Engineer: The target is the PIN-like domain-containing protein from Clostridia.
Target sequence: MANIETYYLVDFENVNEKGLESSDELGEHDHIYIFYTKNTPKISMEVLSKINKAKLHFYNIPVGKQSLDMSLVTVLGYLIGKNGSNCRYVIVSKDNDYKQSILLLKKLSSKDIKQQVSINSTSKNNSTQKSVKEVKKITTLSKSNSTKESVSSTIEKHKSTDNSQKRVQLNLEVQKAIKDAHYPLIINEVASIVVKHYDERLFADNVYQELKETYAYDYLGIYNIVKPIIKKFSKK
Starting binder, 73 residues: MSEEDKEIQDILKNGLPAFLKYAEKMKKEGKTNKEFLESLGMDVSDYTEEFLEIASKMPGSPLIMYSVARKKR

The two are predicted to dock like this:
Amino acid sequence: MANIETYYLVDFENVNEKGLESSDELGEHDHIYIFYTKNTPKISMEVLSKINKAKLHFYNIPVGKQSLDMSLVTVLGYLIGKNGSNCRYVIVSKDNDYKQSILLLKKLSSKDIKQQVSINSTSKNNSTQKSVKEVKKITTLSKSNSTKESVSSTIEKHKSTDNSQKRVQLNLEVQKAIKDAHYPLIINEVASIVVKHYDERLFADNVYQELKETYAYDYLGIYNIVKPIIKKFSKK
Amino acid sequence: MSEEDKEIQDILKNGLPAFLKYAEKMKKEGKTNKEFLESLGMDVSDYTEEFLEIASKMPGSPLIMYSVARKKR
Repeated sequence: MANIETYYLVDFENVNEKGLESSDELGEHDHIYIFYTKNTPKISMEVLSKINKAKLHFYNIPVGKQSLDMSLVTVLGYLIGKNGSNCRYVIVSKDNDYKQSILLLKKLSSKDIKQQVSINSTSKNNSTQKSVKEVKKITTLSKSNSTKESVSSTIEKHKSTDNSQKRVQLNLEVQKAIKDAHYPLIINEVASIVVKHYDERLFADNVYQELKETYAYDYLGIYNIVKPIIKKFSKK
Repeated sequence: MSEEDKEIQDILKNGLPAFLKYAEKMKKEGKTNKEFLESLGMDVSDYTEEFLEIASKMPGSPLIMYSVARKKR
């Protein structure tokens, strides 16, 4: 079984040392990113000394216009964009303001992203009644979120024509390749460009030209990602 | 310092502040969410207005796309 890397992004101003509960149970595939300011409470040596296998990172955020939560979410987006498929992401904070960022990043990336009050996944110290009310609000967001996210999971092959089936397969393979290359914001756009030119006499050339017109700086890199797929779907 | 740590420090020191300053400028100039996101290199033609509103307020999503695009060069 492949090891899953887990990234804990800790809003330390919000949770302090209590957010690091059970961090001694973490192993070498766990990453802890602690975001703090000069106003942050102290971390005791007792807590720090128990984190002996997990990889620790500390980011001092200046007090001011650039808020800690903005910095945290920005780094989360970077990690999601850089990393591969065997990764989980956990925001450690009680702050409800992360809900919109999580919704957006789930929509863009399809990654496993959740929020917890501590590294301990059960959050046993929170009030059950408070958790129930929070779950109802999260369920409302999940309903909206799952409506948008379920589009990518409702892939059905129609037995109408061979050309129609190949367009669906081409779309899926391009989306996967672009997602794996860490271009989460352009997945649908690149796939649409490639599928648009499918079955044209100059399929590859037409894709290249439209990518060049669309992406001023990275069109060659994007083309090189999709080129093997274009060749696979080209008529002989 | 790892390559990852260097990239994160650059994003936090340079990328995020530049994004926030630019977002303020675009808002002051009366730009729409679509105009703002397009100016960052996003093609937003396939996105709903709800998505555009969320994306315009999340400083990470445009920076992610910009950073990934630059790194691949």
Both the structures of the complexes and the verdicts on binding here are computed, the verdicts being read from the modelled interfaces; none of it is measured.

Engineer: The first variant is S61A/P62L, two neighbouring swaps in the binder's helix 4. Does it reduce the predicted affinity for the target, relative to the starting design as parent sequence?

Analyst: No, it is predicted to raise it, so both swaps carry forward into a new parent sequence. In the old model, binder Ser61 only grazes target Leu104; Ala61 now rests firmly against it. Losing a polar hydroxyl beside a greasy leucine probably helps. Position 62 has no lasting contact with the target as proline or as leucine, and because the swaps come together, neither can claim the gain.

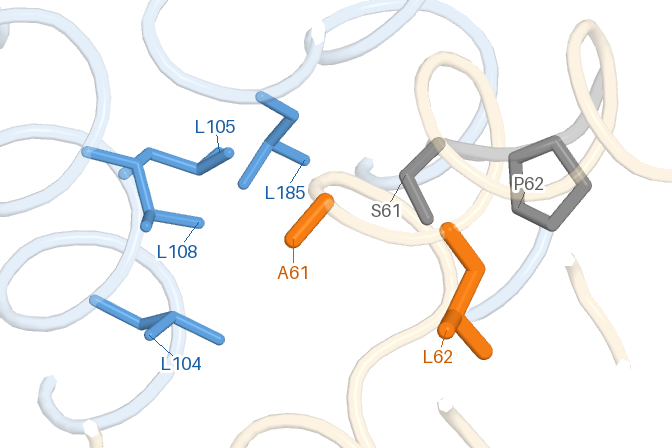
Close-up of S61A/P62L, with the old side chains in gray, the new ones in orange and target residues Leu104, Leu105, Leu108 and Leu185 in blue. Dashes in these pictures mark polar contacts in a single prediction; the discussion ignores those that don't recur across predictions.

Engineer: Next is Y66V, also in helix 4, which trades a large aromatic ring for a small branched side chain. Is the binder improved by it?

Analyst: It appears not; predicted binding is about the same, and the parent sequence stays as it is. Neither Tyr66 nor Val66 of the binder holds a steady contact with the target. The binder settles slightly differently, and its Pro17 loses its contact with target Gln66, apparently at little cost. The likely reading is that this side chain lies outside the working interface.

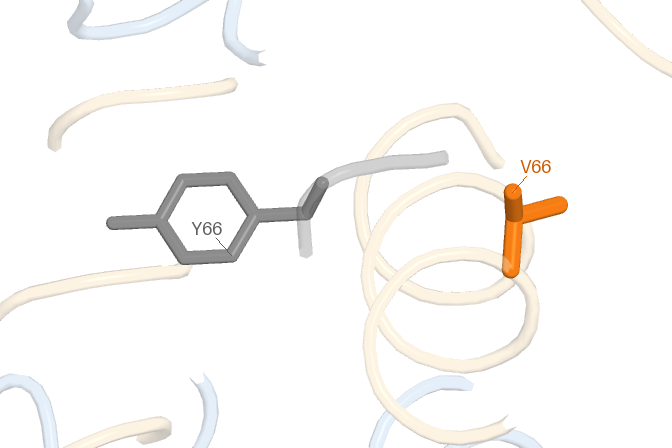
Close-up of Y66V, with the old binder laid onto the new pose; no target residue is close enough to be drawn.

Engineer: Now Q9M/P59Q/G60R, with one swap in helix 1 and two at the start of helix 4. Is this variant worth synthesizing if my goal is tighter binding?

Analyst: No, it is predicted to bind far worse, so none of the three is kept. Met9 still lies against target Tyr59, as Gln9 does. The contacts that vanish are in helix 4: Pro59 rests on target Met70, but Gln59 does not, and Gly60 lightly touches target Val73, Thr74, Gly77 and Leu105, while Arg60 touches nothing steadily. A long, charged arginine may be too bulky where glycine fits, though the three swaps are never separated.

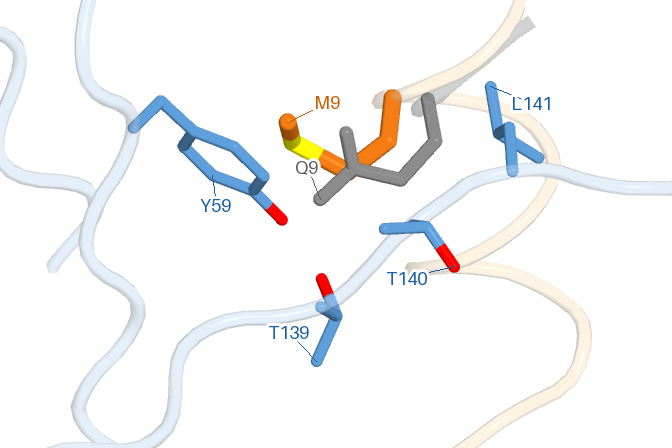
Close-up of Q9M, with the old binder laid onto the new pose and target residues Tyr59, Thr139, Thr140 and Leu141.

Engineer: L12A is a single swap in helix 1 that shortens a leucine to a methyl group. Where does it stand relative to the parent sequence in predicted binding?

Analyst: Far behind it, by prediction, and Leu12 stays. In the parent, Leu12 nestles against target Tyr59, Ile61, Ser71 and Val75, and its backbone hydrogen-bonds to target Gln66. With Ala12 the model finds no placement of the binder it can trust, so there are no new contacts to compare. Alanine probably offers too little greasy surface to fill this spot.

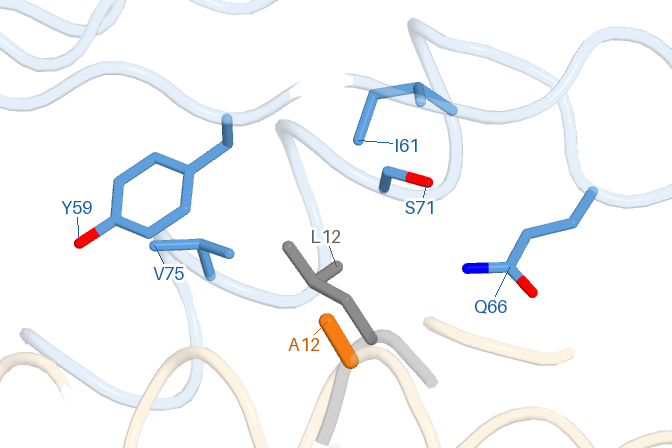
Close-up of L12A, laid onto the earlier design's pose, with target residues Tyr59, Ile61, Gln66, Ser71 and Val75.

Engineer: L20M/A55L/A69Q puts one swap in each of helices 1, 3 and 4. Is it likely to be harmful to binding?

Analyst: No, it is likely beneficial: predicted binding improves, and all three swaps join the parent sequence. Leu20 lies against target Gln66 and Met70; Met20 keeps both and adds Lys65, perhaps because its side chain is longer and more flexible. Ala55 only brushes target Leu104, and Leu55 loses even that. Position 69 has no steady contact before or after. Met20 is the only one of the three to gain a contact, but the trio is tested only as a set.

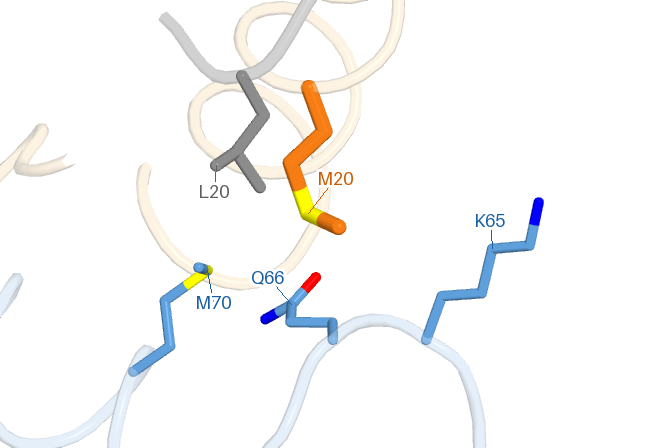
Close-up of L20M, with target residues Lys65, Gln66 and Met70.

Engineer: M20L/A61S returns two positions, one in helix 1 and one in helix 4, to their starting residues. Would ordering it give me a better binder than the parent sequence?

Analyst: No, a worse binder, according to the prediction, so Met20 and Ala61 remain. Leu20 holds only target Met70, without Lys65 and Gln66. Ser61 merely grazes target Leu104, Leu105 and Leu108, much as Ala61 grazes the last two. Elsewhere, binder Leu12 loses target Ile61, Leu16 loses Ser71 and Leu63 loses Tyr78. This fits with methionine suiting position 20 better, but the paired swap at 61 keeps that from being proof.

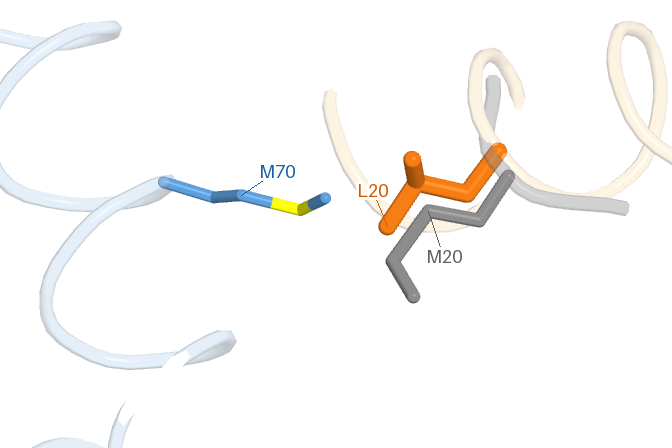
Close-up of M20L, with the old binder laid onto the new pose and target residue Met70.

Engineer: L12Y goes back to position 12 in helix 1, this time with a large aromatic side chain. Does it reduce the predicted affinity for the target?

Analyst: Yes, it is predicted to reduce it greatly, and Leu12 stays again. Leucine's contacts are those already described: target Tyr59, Ile61, Ser71 and Val75, plus the backbone hydrogen bond to Gln66. With Tyr12, as with Ala12, the model gives no placement worth trusting. Since one replacement is smaller and the other larger and more polar, the pocket probably wants something close to leucine in size and greasiness.

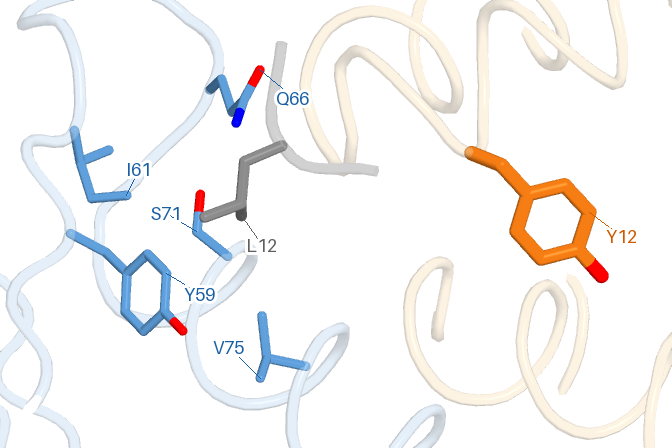
Close-up of L12Y, laid onto the earlier design's pose, with target residues Tyr59, Ile61, Gln66, Ser71 and Val75.

Engineer: I8W sits one turn earlier in helix 1 and trades isoleucine for the largest aromatic side chain. Is the binder improved by it?

Analyst: It appears not; predicted binding worsens sharply, and Ile8 is kept. Ile8 lies against target Tyr33, Tyr59, Val75 and Tyr78. Trp8 holds the last three and gains Thr74, but loses Tyr33. Around it, Glu4 trades its hydrogen bond to target Tyr33 for one to Tyr78, while Glu7 and Ile11 no longer press on Tyr78. New contacts do form, from Asp5 to target His57 and from Gln9 to the backbone of Asn60, but they don't appear to compensate. Tryptophan's bulk probably pushes the helix out of a good fit.

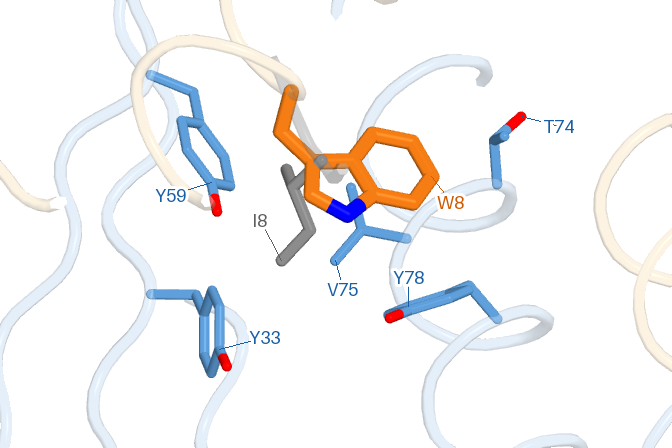
Close-up of I8W, with target residues Tyr33, Tyr59, Thr74, Val75 and Tyr78.

Engineer: M42F lies in a binder loop, away from the helices discussed so far. Is this variant worth synthesizing if my goal is tighter binding?

Analyst: Yes, likely worth it: predicted binding improves, and Phe42 enters the parent sequence. Neither Met42 nor Phe42 has a steady contact with the target, although the pose shifts. The contacts therefore don't explain the gain; any effect is presumably indirect.

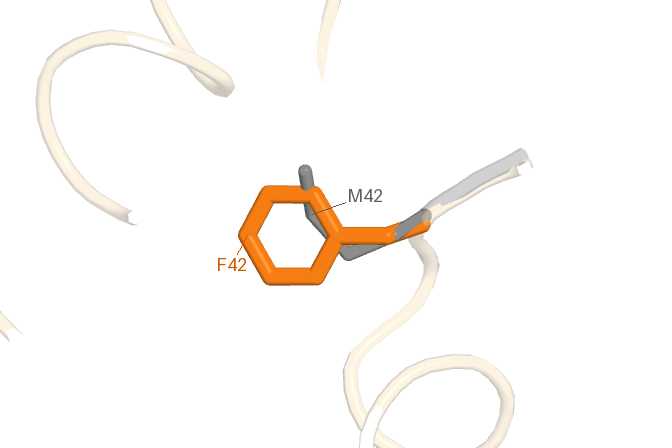
Close-up of M42F; no target residue is close enough to be drawn.

Engineer: L63F/I64F places two aromatic rings side by side in helix 4. Where does it stand relative to the parent sequence in predicted binding?

Analyst: Far behind it, by prediction, so Leu63 and Ile64 stay. Leu63 lies against target Tyr78, whereas Phe63 turns up against Thr74 instead. Ile64 touches target Gly77, Ile80, Leu105 and Ser109; Phe64 keeps all four and adds Gly81 and Leu108. More contacts at 64 evidently don't rescue the pair, and the added bulk may strain the fit.

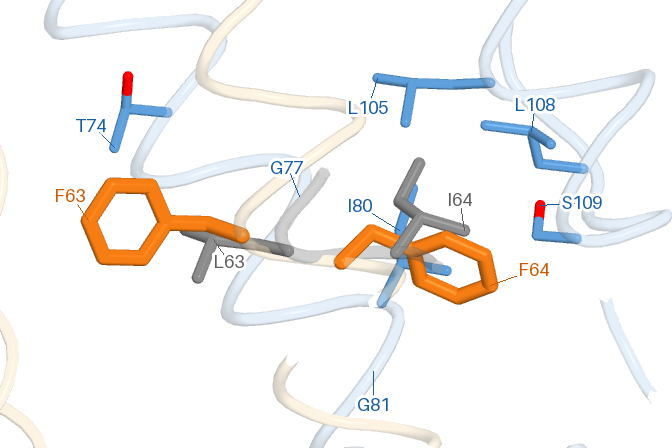
Close-up of L63F/I64F, with the old binder laid onto the new pose and target residues Thr74, Gly77, Ile80, Gly81, Leu105, Leu108 and Ser109.

Engineer: G60A/L63F/I64F repeats those two swaps and adds a methyl group at position 60, near the start of the same helix. Is it likely to be harmful to binding?

Analyst: Yes, likely harmful: predicted binding is worse than the parent's, though not by the large margin of the double swap, and nothing is carried forward. Gly60 only grazes target Val73, Thr74, Gly77 and Leu105, while Ala60 presses on Val73. Phe63 and Phe64 make the same contacts as in the pair. Binder Leu12 loses its backbone hydrogen bond to target Gln66, and Met58 loses Leu105. Ala60 may soften the damage, but it is never tried alone.

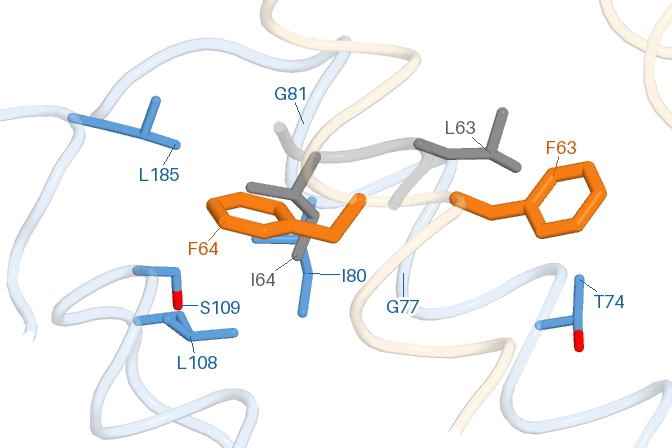
Close-up of L63F/I64F in this variant, with target residues Thr74, Gly77, Ile80, Gly81, Leu108, Ser109 and Leu185.

Engineer: L63F on its own separates one of those helix 4 swaps from its partners. Would ordering it give me a better binder than the parent sequence?

Analyst: No, a worse binder, by prediction, and Leu63 stays. So phenylalanine at 63 is unfavorable even without Phe64. Yet Phe63 here still rests on target Tyr78, just as Leu63 does, so the listed contacts don't account for the drop.

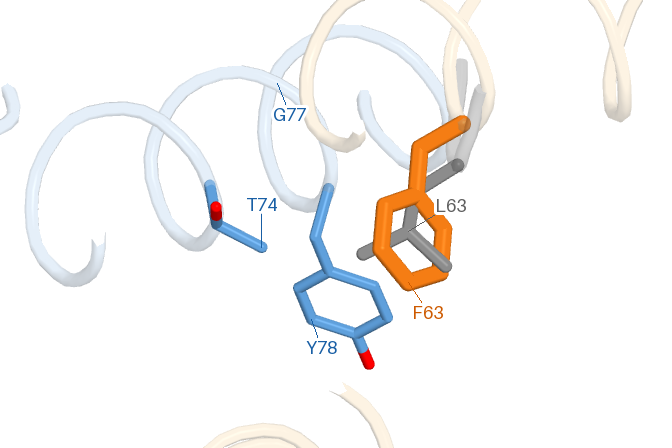
Close-up of L63F, with target residues Thr74, Gly77 and Tyr78.

Engineer: D5W/D46A/L63R changes helix 1, a loop and helix 4 together. Does it reduce the predicted affinity for the target?

Analyst: Yes, it is predicted to reduce it greatly, and all three swaps are dropped. Asp5 hydrogen-bonds to target His57 and Tyr59; Trp5 only lies against Tyr59. Asp46 has no steady contact, and Ala46 merely grazes target Lys179. Arg63 keeps Tyr78 and adds Gly77. Nearby, Ile8 loses target Tyr33 and Gln9 loses Tyr59. Exchanging a small acid for a large greasy ring at position 5 may disturb that end of the helix, but the blame can't be divided.

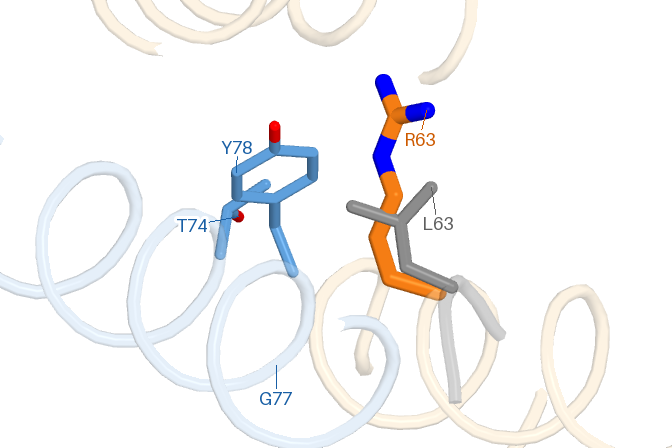
Close-up of L63R, with target residues Thr74, Gly77 and Tyr78.

Engineer: D10E, in helix 1, keeps the negative charge and lengthens the side chain slightly. Is the binder improved by it?

Analyst: It appears not; predicted binding worsens, and Asp10 stays. Neither acid has a steady contact with the target. With the shifted pose, Ile64 swaps target Ser109 for Leu185, and the side chain of Ser67 gains a hydrogen bond to the backbone of Gly81. Those changes don't clearly explain the loss.

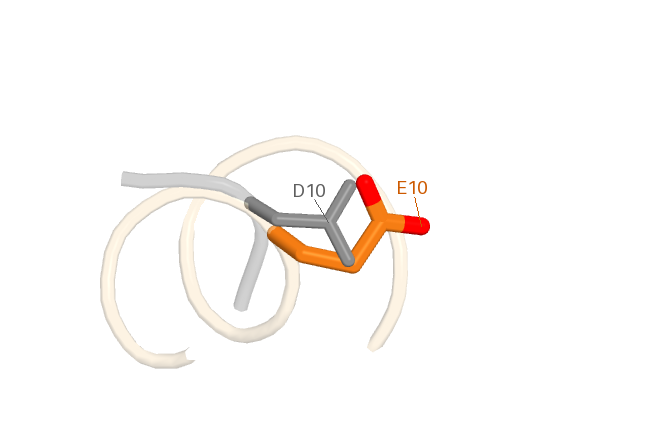
Close-up of D10E; no target residue is close enough to be drawn.

Engineer: D5E makes the same kind of swap at position 5, again in helix 1. Is this variant worth synthesizing if my goal is tighter binding?

Analyst: Probably not; predicted binding looks about the same, so the parent sequence keeps Asp5. Asp5 hydrogen-bonds to target His57 and Tyr59, while Glu5 only grazes them, and Ile64 loses Ser109. Keeping the negative charge may be enough here, even when those hydrogen bonds are not modelled.

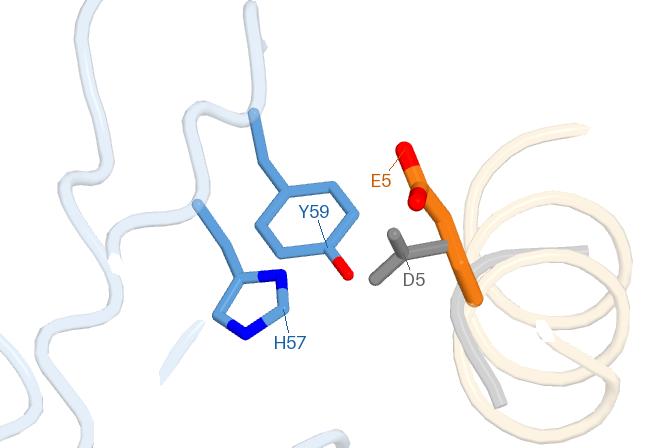
Close-up of D5E, with target residues His57 and Tyr59.

Engineer: Q9L/M20E/D46E combines two swaps in helix 1 with one in a loop. Where does it stand relative to the parent sequence in predicted binding?

Analyst: Far behind it, by prediction, and none of the swaps is kept. Gln9 loses its contact with target Tyr59 on becoming leucine. Met20 lies against target Lys65, Gln66 and Met70, but Glu20 holds none of them, and neighbouring Leu16 also loses Met70. Position 46 has no steady contact either way. A charged side chain is probably a poor match for greasy Met70, though the three swaps are not separated.

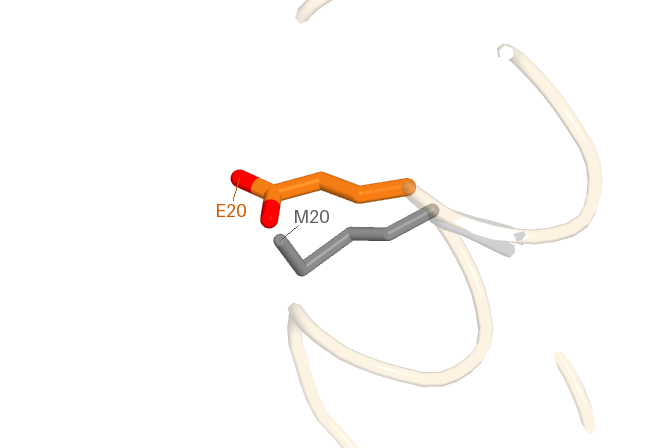
Close-up of M20E, with the old binder laid onto the new pose; no target residue is close enough to be drawn.

Engineer: Which design stands as the overall best?

Analyst: The parent sequence after M42F, which carries S61A/P62L, L20M/A55L/A69Q and M42F. It is predicted to bind far better than the starting design.
Final binder: MSEEDKEIQDILKNGLPAFMKYAEKMKKEGKTNKEFLESLGFDVSDYTEEFLEILSKMPGALLIMYSVQRKKR

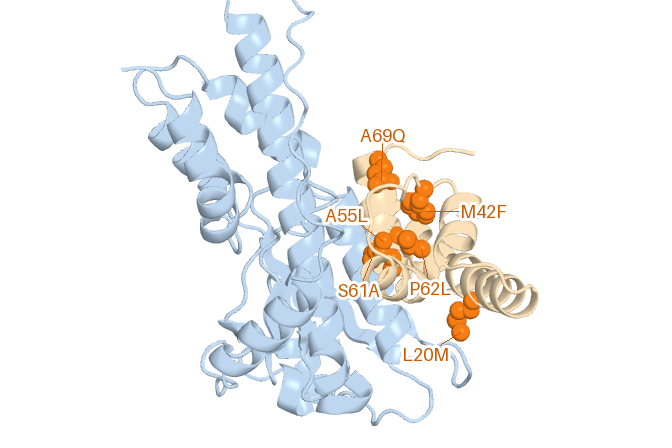
The whole final complex, with the target in pale blue, the binder in pale orange and the side chains that differ from the start as orange spheres.

Engineer: What does this target want from a binder?

Analyst: The predictions favor a helix 1 with a greasy face. Leu12 is the clearest anchor, set among target Tyr59, Ile61, Ser71 and Val75; both alanine and tyrosine there are predicted to be far worse. Ile8 belongs against Tyr33, Tyr59, Val75 and Tyr78, where tryptophan looks too large. Position 20 favors a flexible, uncharged side chain such as methionine beside Lys65, Gln66 and Met70, though every swap there comes with others.

Around that face, polar side chains meet the target's tyrosines and histidine: Glu4 with Tyr33, Glu7 with Tyr78, and Asp5 with His57 and Tyr59. At position 5, glutamate is predicted to do as well as aspartate.

In helix 4, keep Leu63 against Tyr78, since phenylalanine is unfavorable even alone. Ile64 suits Gly77, Ile80, Leu105 and Ser109, but its replacement is only tested beside Phe63. Small Ala61 seems to suit the neighbourhood of Leu104, with the same caution about paired swaps.

So avoid resizing Leu12, forcing large rings onto positions 8 and 63, or, more tentatively, placing charge at 20 or 60. And don't treat positions without contacts as free: M42F is predicted to help and D10E to hurt, with neither touching the target steadily.